The target is a bacterial lipoyl-binding domain-containing protein.

Target sequence: MATEVLLPKLGFSMVEGELAEWLVADGATVEAGAPLFTMESDKSTNEIESPASGTLRILINAGETHPVGTVLGVIG

Starting antibody Fv, numbered sequentially along each chain: VH: EVQLVQSGAEVKKPGASVKVSCKASGYSTSVNAFYWVRQAPGQGLEWIGEIVQDENEANFNEKFKSRATLTVDTSTSTAYLELSSLRSEDTAVYYCARLTSKGYWGQGTLVTVSS VL: DIQMTQSPSSLSASVGDRVTITCKASQNVKKVLAWFQQKPGKAPKGLIRSASLLDSGVPSRFSGSGSGTDFTLTISSLQPEDFATYYCQQLWDFALTFGQGTKVEIK

Here is the predicted structure of the unmutated complex.
């Protein structure tokens, strides 16, 4: 069963965020709860944990800002 | 910018094998998987499989699983597709690709299988 | 495997026309859907990722929409350089699959 990796809402008024860095390479195996990517905001860098265990398929490269809810990758 | 450069065209007889190379160059630290897709003349795109560079693990379209081998030489950033027991219906352009927002694709390698 | 079905298989249109291509998935693929353009003799080129996100350098006349099983690629004002075949691809399942393609011809 595949799982979406979504750009999360980290604050009430947040509508977009920067995907700063993938901490797991495309095609690598990841465990649920392990650090998966970082987001940059005006005030902080946030590590986002993997929502599932499985193989990561990266759909969106790091370095750009995207709307909250953007599908960044798939874990299957 | 990532570039994927593939080996040249091949002409093979039925029953032979072919090995196509795909060398990645340019900037990208997040790209780890190479995808292989083929396109027979006048036909659409068909996924063959993928290989994960760091784990040297491959996933295949079941159609090709018994005849296809995917490898990567990490020192040269070069992926290889080997397809054995070739048939005339394997005549196609073979592409390597990276699944990213920019859709990086190699230029394609024509493999012609004829007796 | 998840079957991807495009409509129409081909179409002819004039410069300036609005062109719409649809793609249906046999199973829910969320928004994990890409669109590619391929010109004769060339490798495919990415247009849209995640159903609606335009790839860098792609003209804004291209747009994508949809989720689940029904997806649409729209060209708002067709240009001569848009003569090509367009493919959708789902990336949700391990077994990646493409639509059969839609050939767009310019009158």

Every structure and outcome here is a computed prediction, not an experimental measurement.

Is a mutant with tyrosine in place of heavy-chain Thr100 and glycine in place of heavy-chain Ser101 worth synthesizing for tighter binding? No, it is predicted to bind worse than the starting design, which remains the reference, our best design so far. In CDR-H3, Thr100 rests against target Asn61, while Ser101 grazes target Leu59, Ile60 and Asn61. The mutant has no reliable pose, so contacts cannot explain the loss.

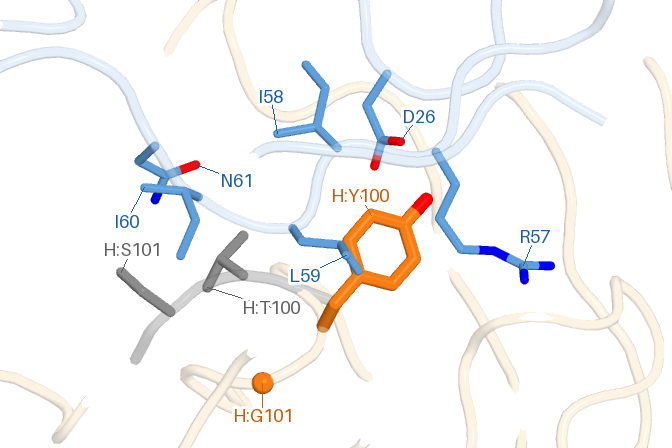
Tyrosine and glycine in place of heavy-chain Thr100 and Ser101, overlaid on the reference pose near target Leu59 to Asn61, with old side chains gray, new ones orange and target residues blue. Only one of the repeated predictions is pictured each time, with dashes for its possible hydrogen bonds; only those that persist from model to model count as bonds in the text.

Is it neutral to put tyrosine in place of light-chain Leu91 and isoleucine in place of light-chain Phe94? No, it is predicted to be highly detrimental. Both original CDR-L3 residues hydrogen-bond to target Arg57 through their backbones, with Leu91 also touching target Leu59 and Phe94 target Thr55. The mutant cannot be placed with confidence, though tyrosine may be too bulky for position 91.

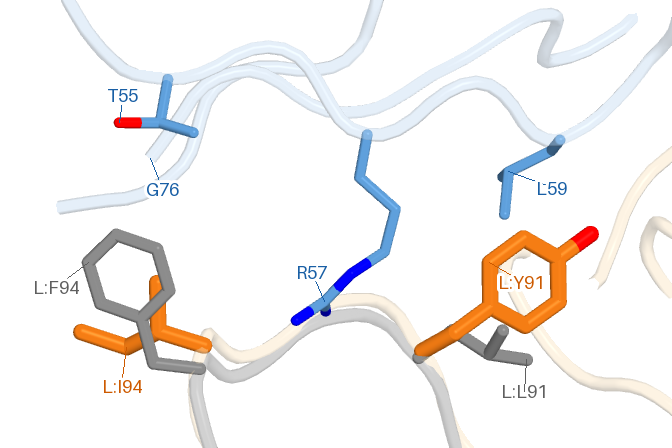
Tyrosine and isoleucine in place of light-chain Leu91 and Phe94, overlaid on the reference pose near target Thr55, Arg57 and Leu59.

True or false: aspartate in place of heavy-chain Glu55, isoleucine in place of heavy-chain Lys102 and isoleucine in place of light-chain Leu96 would together favor binding? True, by prediction, and this mutant becomes the reference. In CDR-H3, Lys102 has no stable contact, whereas Ile102 lies against target Leu59 and Ile60. Heavy-chain Ser101 gains packing and a hydrogen bond with target Leu59, and heavy-chain Tyr104 bonds to target Asn61.

Asp55 gives up a faint CDR-H2 contact with target Gly27 and Ala28, and Ile96 keeps its CDR-L3 contact with target Arg57. Covering the target's hydrophobic pair is a plausible source of the gain, though no replacement is tested alone.

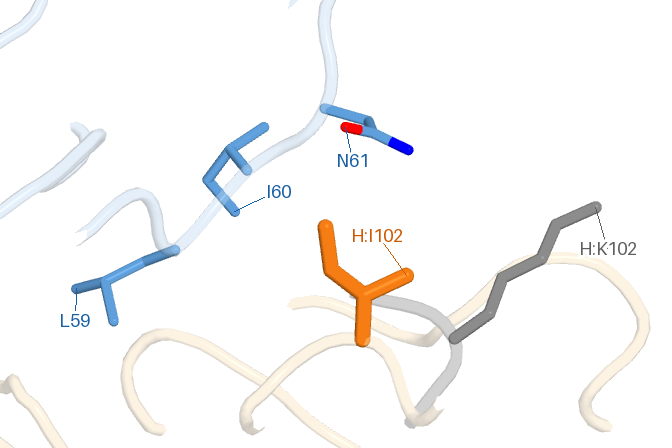
Isoleucine in place of heavy-chain Lys102, with target Leu59, Ile60 and Asn61.

A quick check on tyrosine in place of heavy-chain Asn32 and glycine in place of light-chain Lys30: gain, loss or wash? A predicted loss. Asn32, in CDR-H1, touches target Ala25; tyrosine instead reaches target Ile58 and bonds to the backbone of target Ala62. Glycine surrenders most of the lysine's CDR-L1 contact with target Glu4. Neighboring CDR-H1 residues gain contacts, but hydrogen bonds to target Asn61 and Arg57 disappear, so the trade seems a poor one.

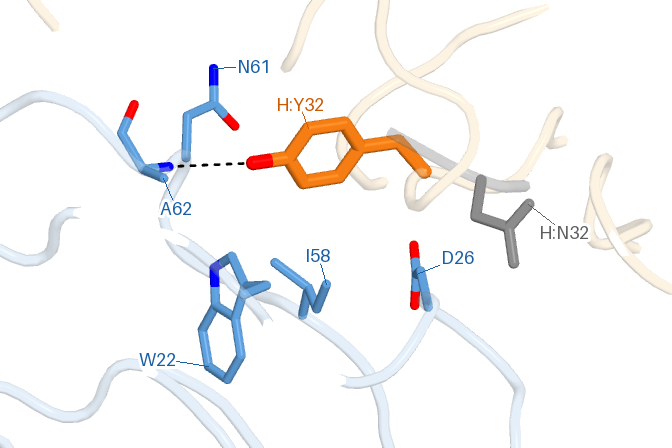
Tyrosine in place of heavy-chain Asn32 near target Asp26, Ile58 and Ala62, with the reference overlaid on the mutant's pose.

Would it pay to make a mutant with arginine in place of heavy-chain Asn32, tryptophan in place of light-chain Leu91 and glutamine in place of light-chain Phe94? No, it is expected to bind far worse. In the reference, Asn32 meets target Ala25, Leu91 meets target Leu59, and both light-chain backbones bond to target Arg57. No trustworthy pose emerges, so crowding by the large tryptophan is only a guess.

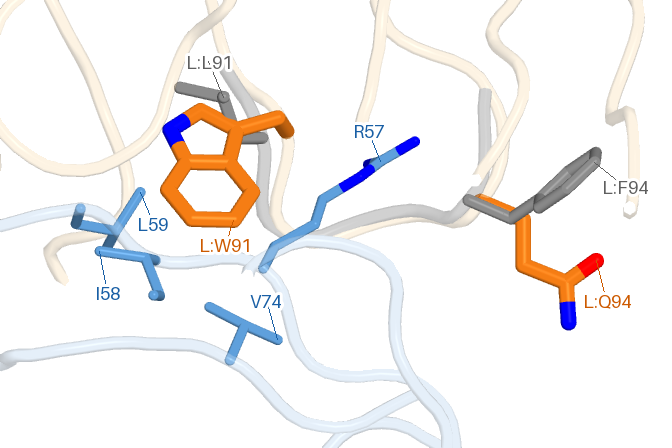
Tryptophan and glutamine in place of light-chain Leu91 and Phe94, overlaid on the reference pose near target Arg57 and Leu59.

Is binding indifferent to alanine in place of heavy-chain Val52 and threonine in place of heavy-chain Glu57? No, the pair is predicted to be beneficial, and both join the reference. In CDR-H2, alanine only brushes target Gly27, where valine sits snugly, and neither residue at position 57 holds a contact. Heavy-chain Tyr35 gains packing against target Asp26, while the recently acquired hydrogen bonds to target Leu59 and Asn61 vanish. These contacts do not clearly explain the improvement.

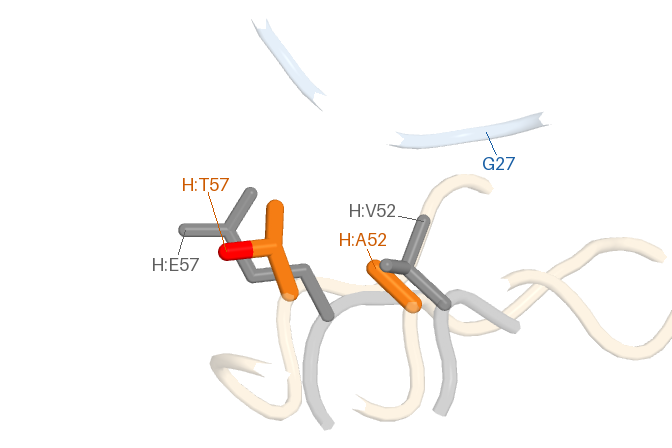
Alanine and threonine in place of heavy-chain Val52 and Glu57, with target Gly27.

True or false: asparagines in place of light-chain Val32 and Ser56 would improve on the reference? False; they are predicted to disfavor binding strongly. Val32, in CDR-L1, nestles against target Leu59 and Val74, while Ser56, in CDR-L2, has no lasting contact. The mutant's pose is uncertain, but a polar amide probably suits that hydrophobic patch poorly.

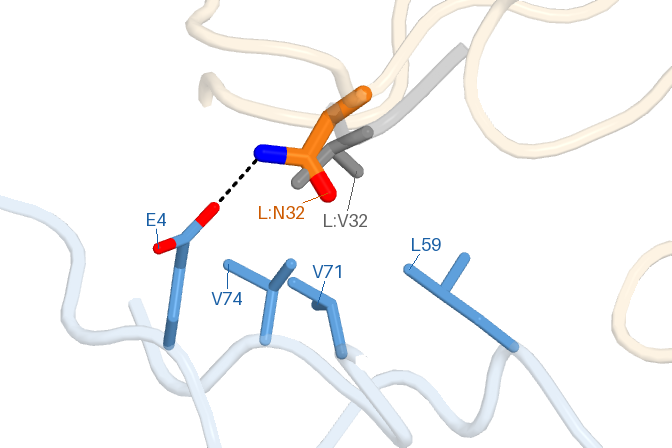
Asparagine in place of light-chain Val32, with target Leu59, Val71 and Val74.

Tryptophans in place of heavy-chain Tyr35 and light-chain Leu91: gain, loss or wash? A large computed loss. Tyr35, in CDR-H1, both leans on and hydrogen-bonds to target Asp26, and Leu91 fits against target Arg57 and Leu59. Tryptophan lacks tyrosine's hydroxyl and adds bulk at both sites. Either could matter, and there is no dependable pose to consult.

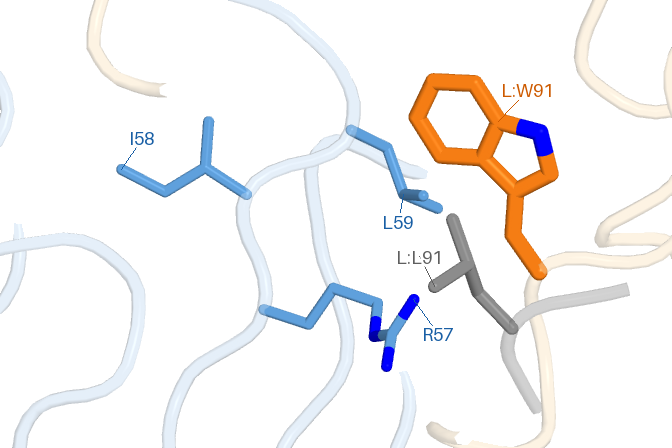
Tryptophan in place of light-chain Leu91, with target Arg57, Ile58 and Leu59.

Is a mutant with lysine in place of heavy-chain Tyr35 and tyrosine in place of light-chain Leu91 worth making? No, its predicted binding is far worse. Lysine could in principle pair with target Asp26, the partner of Tyr35, but no convincing pose supports that. Every mutant with an aromatic residue at 91 fares very badly, suggesting limited room beside target Arg57 and Leu59, although each carries other replacements.

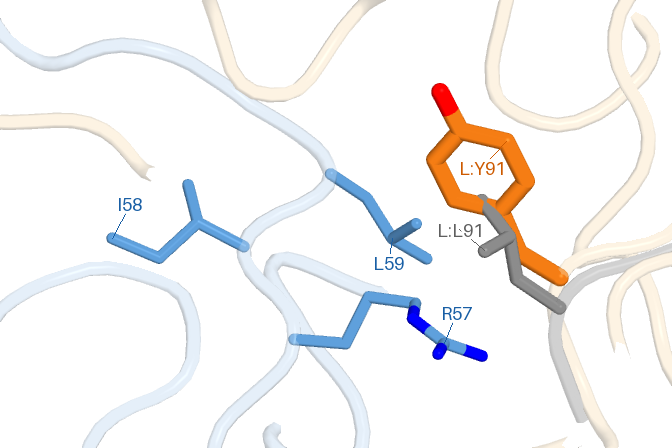
Tyrosine in place of light-chain Leu91, with target Arg57, Ile58 and Leu59.

Are asparagine in place of heavy-chain Tyr35 and arginine in place of light-chain Lys30 a neutral pair? No, they are modelled as detrimental. Arginine preserves the lysine's contact with target Glu4, but asparagine loses both the packing and the hydrogen bond with target Asp26, and nearby CDR-H1 backbone bonds rearrange. Asparagine may simply be too short to do the tyrosine's job.

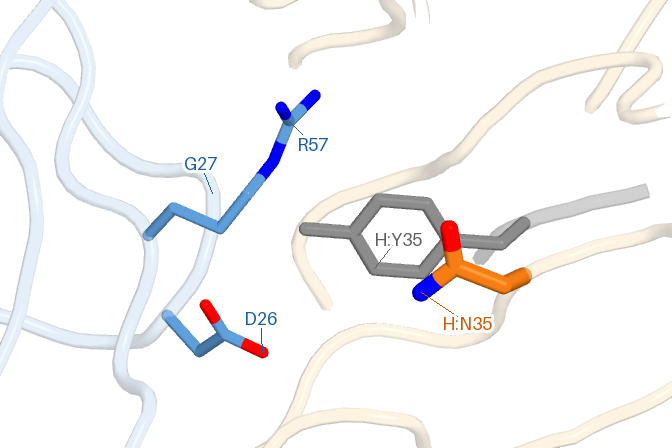
Asparagine in place of heavy-chain Tyr35, with target Asp26, Gly27 and Arg57.

True or false: lysine in place of heavy-chain Val31, tryptophan in place of light-chain Val32 and valine in place of light-chain Trp92 would help binding? False; the prediction is far worse. Val31 only skims target Ala25 and Asp26, but Val32 covers target Leu59 and Val74, and Trp92, in CDR-L3, spreads across target Ala2, Thr3, Glu4 and Val74. The mutant's placement is unresolved. Valine probably cannot cover what the broad ring does, and tryptophan may overfill position 32.

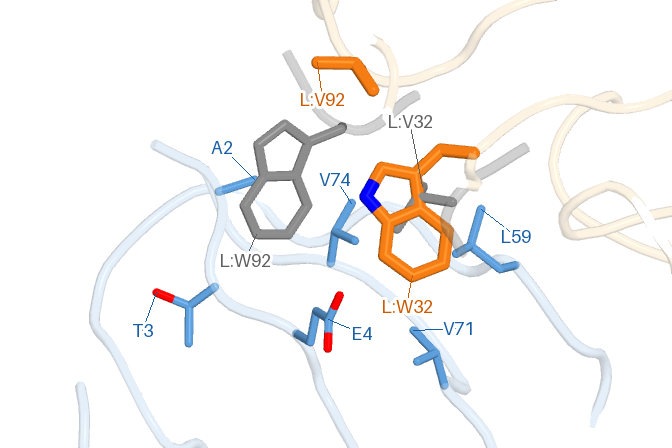
Tryptophan and valine in place of light-chain Val32 and Trp92, with target Ala2 to Glu4, Leu59 and Val74.

What about asparagine in place of heavy-chain Leu99, tryptophan in place of heavy-chain Ser101 and histidine in place of light-chain Lys30: gain, loss or wash? A predicted loss. Leu99, in CDR-H3, touches target Asp26 and Ile58, while asparagine keeps only Asp26. Trp101 and His30 retain their predecessors' partners, target Leu59 and Glu4 respectively. The missing hydrophobic contact with Ile58 is a reasonable suspect.

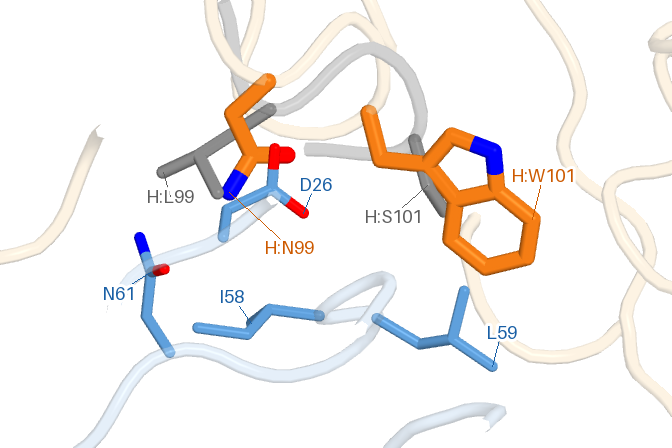
Asparagine and tryptophan in place of heavy-chain Leu99 and Ser101, with target Asp26, Ile58 and Leu59.

Does a mutant with alanine in place of heavy-chain Thr29 and leucine in place of heavy-chain Ile102 merit synthesis? No, it is expected to bind worse. Alanine drops a marginal CDR-H1 contact with target Ala25. Leucine fails to keep the isoleucine's hold on target Leu59, Ile60 and Asn61, although heavy-chain Thr100 picks up target Arg57 and Ile58. Since leucine and isoleucine are similarly hydrophobic, shape may matter here.

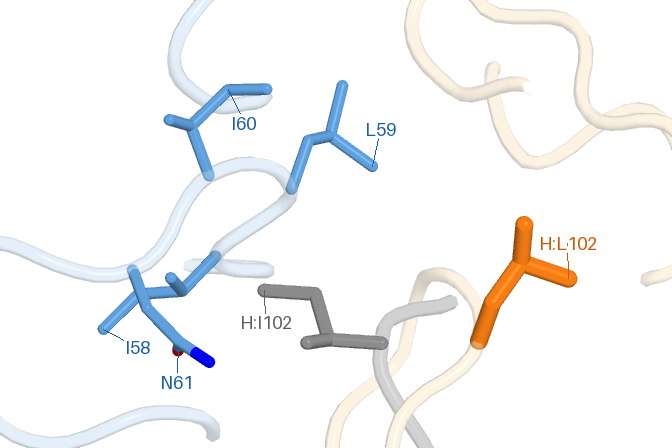
Leucine in place of heavy-chain Ile102, with target Leu59, Ile60 and Asn61.

Is it neutral to have arginine in place of heavy-chain Tyr35 and glycine in place of heavy-chain Leu99? No, the computed effect is detrimental. Arginine replaces the tyrosine's contacts with a salt bridge to target Asp26, but brings its positive charge close to target Arg57. Glycine loses the leucine's packing against target Asp26 and Ile58. Repulsion and lost packing may together outweigh the new bridge.

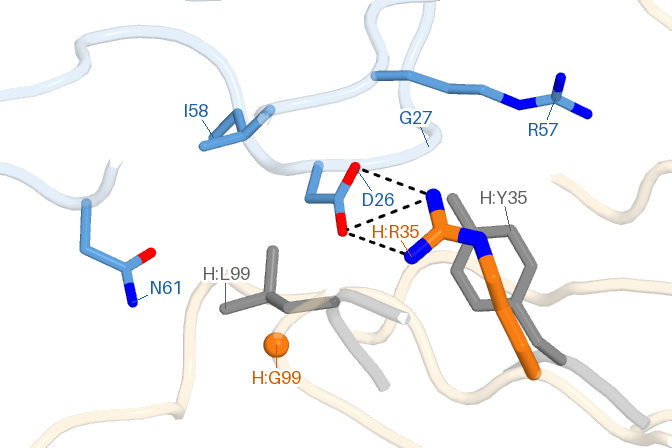
Arginine and glycine in place of heavy-chain Tyr35 and Leu99, with target Asp26, Arg57 and Ile58.

True or false: isoleucine in place of heavy-chain Asp54 and leucine in place of light-chain Val32 would favor binding? False; predicted binding falls sharply. In CDR-H2, isoleucine meets target Ala25, whereas aspartate hardly reaches target Ala28. Leucine keeps target Leu59 but exchanges target Val74 for Glu4 and Val71, and the binder shifts on the target. Even a little extra bulk at 32 may disturb the fit, though Ile54 could also be responsible.

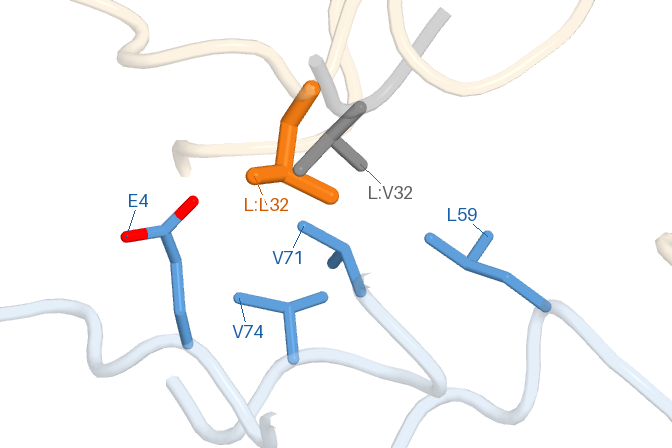
Leucine in place of light-chain Val32, with target Glu4, Leu59, Val71 and Val74.

Valine in place of heavy-chain Thr100 and serine in place of light-chain Arg49: gain, loss or wash? A large predicted gain, and this mutant becomes the reference. Neither residue at CDR-H3 position 100 makes a persistent contact. The framework residue Arg49 lies against target Ile60 and forms a salt bridge with target Glu64, while serine merely grazes target Leu59 and Ile60. Heavy-chain Tyr104 regains its hydrogen bond to target Asn61.

The contacts alone do not account for so large a gain. Removing a long, charged side chain from beside a hydrophobic patch may help, but the two replacements cannot be separated.

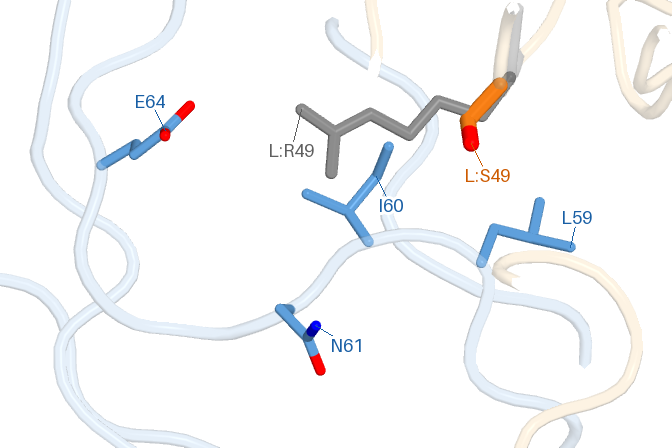
Serine in place of light-chain Arg49, with target Leu59, Ile60, Asn61 and Glu64.

Is a mutant with valine in place of light-chain Leu91 and asparagine in place of light-chain Ile96 worth synthesizing? No, it is predicted to bind far worse. Valine still touches target Arg57 and Leu59, but asparagine loses most of the isoleucine's contact with Arg57, and heavy-chain Asn32 rearranges its contacts. The target arginine's long stem may need close nonpolar packing, which either replacement could loosen.

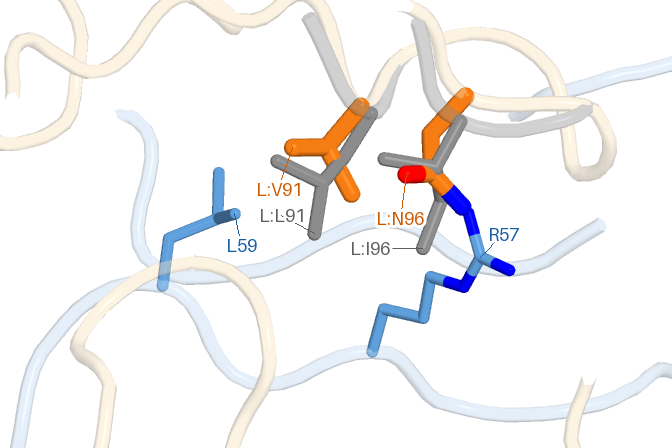
Valine and asparagine in place of light-chain Leu91 and Ile96, with target Arg57 and Leu59.

The best design overall carries heavy-chain Ala52, Asp55, Thr57, Val100 and Ile102, with light-chain Ser49 and Ile96. It is predicted to bind far better than the start, through a confidently modelled interface.

Final sequence: VH: EVQLVQSGAEVKKPGASVKVSCKASGYSTSVNAFYWVRQAPGQGLEWIGEIAQDDNTANFNEKFKSRATLTVDTSTSTAYLELSSLRSEDTAVYYCARLVSIGYWGQGTLVTVSS VL: DIQMTQSPSSLSASVGDRVTITCKASQNVKKVLAWFQQKPGKAPKGLISSASLLDSGVPSRFSGSGSGTDFTLTISSLQPEDFATYYCQQLWDFAITFGQGTKVEIK

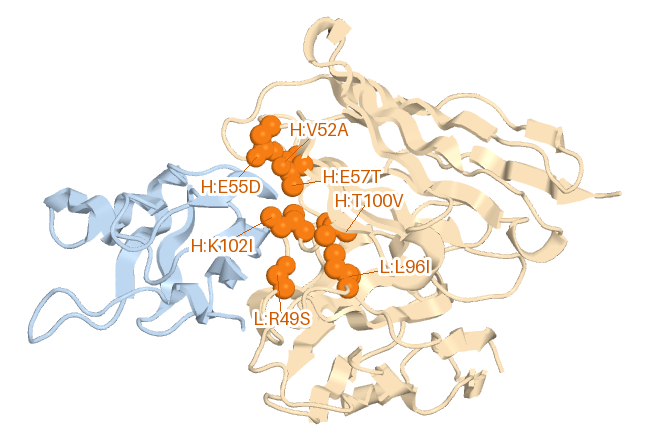
The final complex, with the target pale blue, the binder pale orange and side chains that differ from the start as orange spheres.

The predictions favor a binder that covers target Leu59, Ile60 and Val74 with closely fitting aliphatic side chains: heavy-chain Ile102 and light-chain Val32, Leu53 and Leu91. Light-chain Trp92 adds a broad ring over the target's N-terminal residues. Target Arg57 takes a salt bridge from heavy-chain Glu50, packing from light-chain Leu91 and Ile96, and hydrogen bonds from the CDR-L3 backbone. Target Asp26 is held by the CDR-H1 backbone and heavy-chain Tyr35 and Leu99, while heavy-chain Tyr104 bonds to target Asn61.

Because the replacements come in groups, lessons about single positions remain inferences. The favored designs have uncharged residues at heavy-chain 102 and light-chain 49, even at the cost of a salt bridge. The predictions argue against aromatics at light-chain 91, polar or larger residues at light-chain 32, small or polar residues at heavy-chain 99 and light-chain 96, and giving up heavy-chain Tyr35 or light-chain Trp92.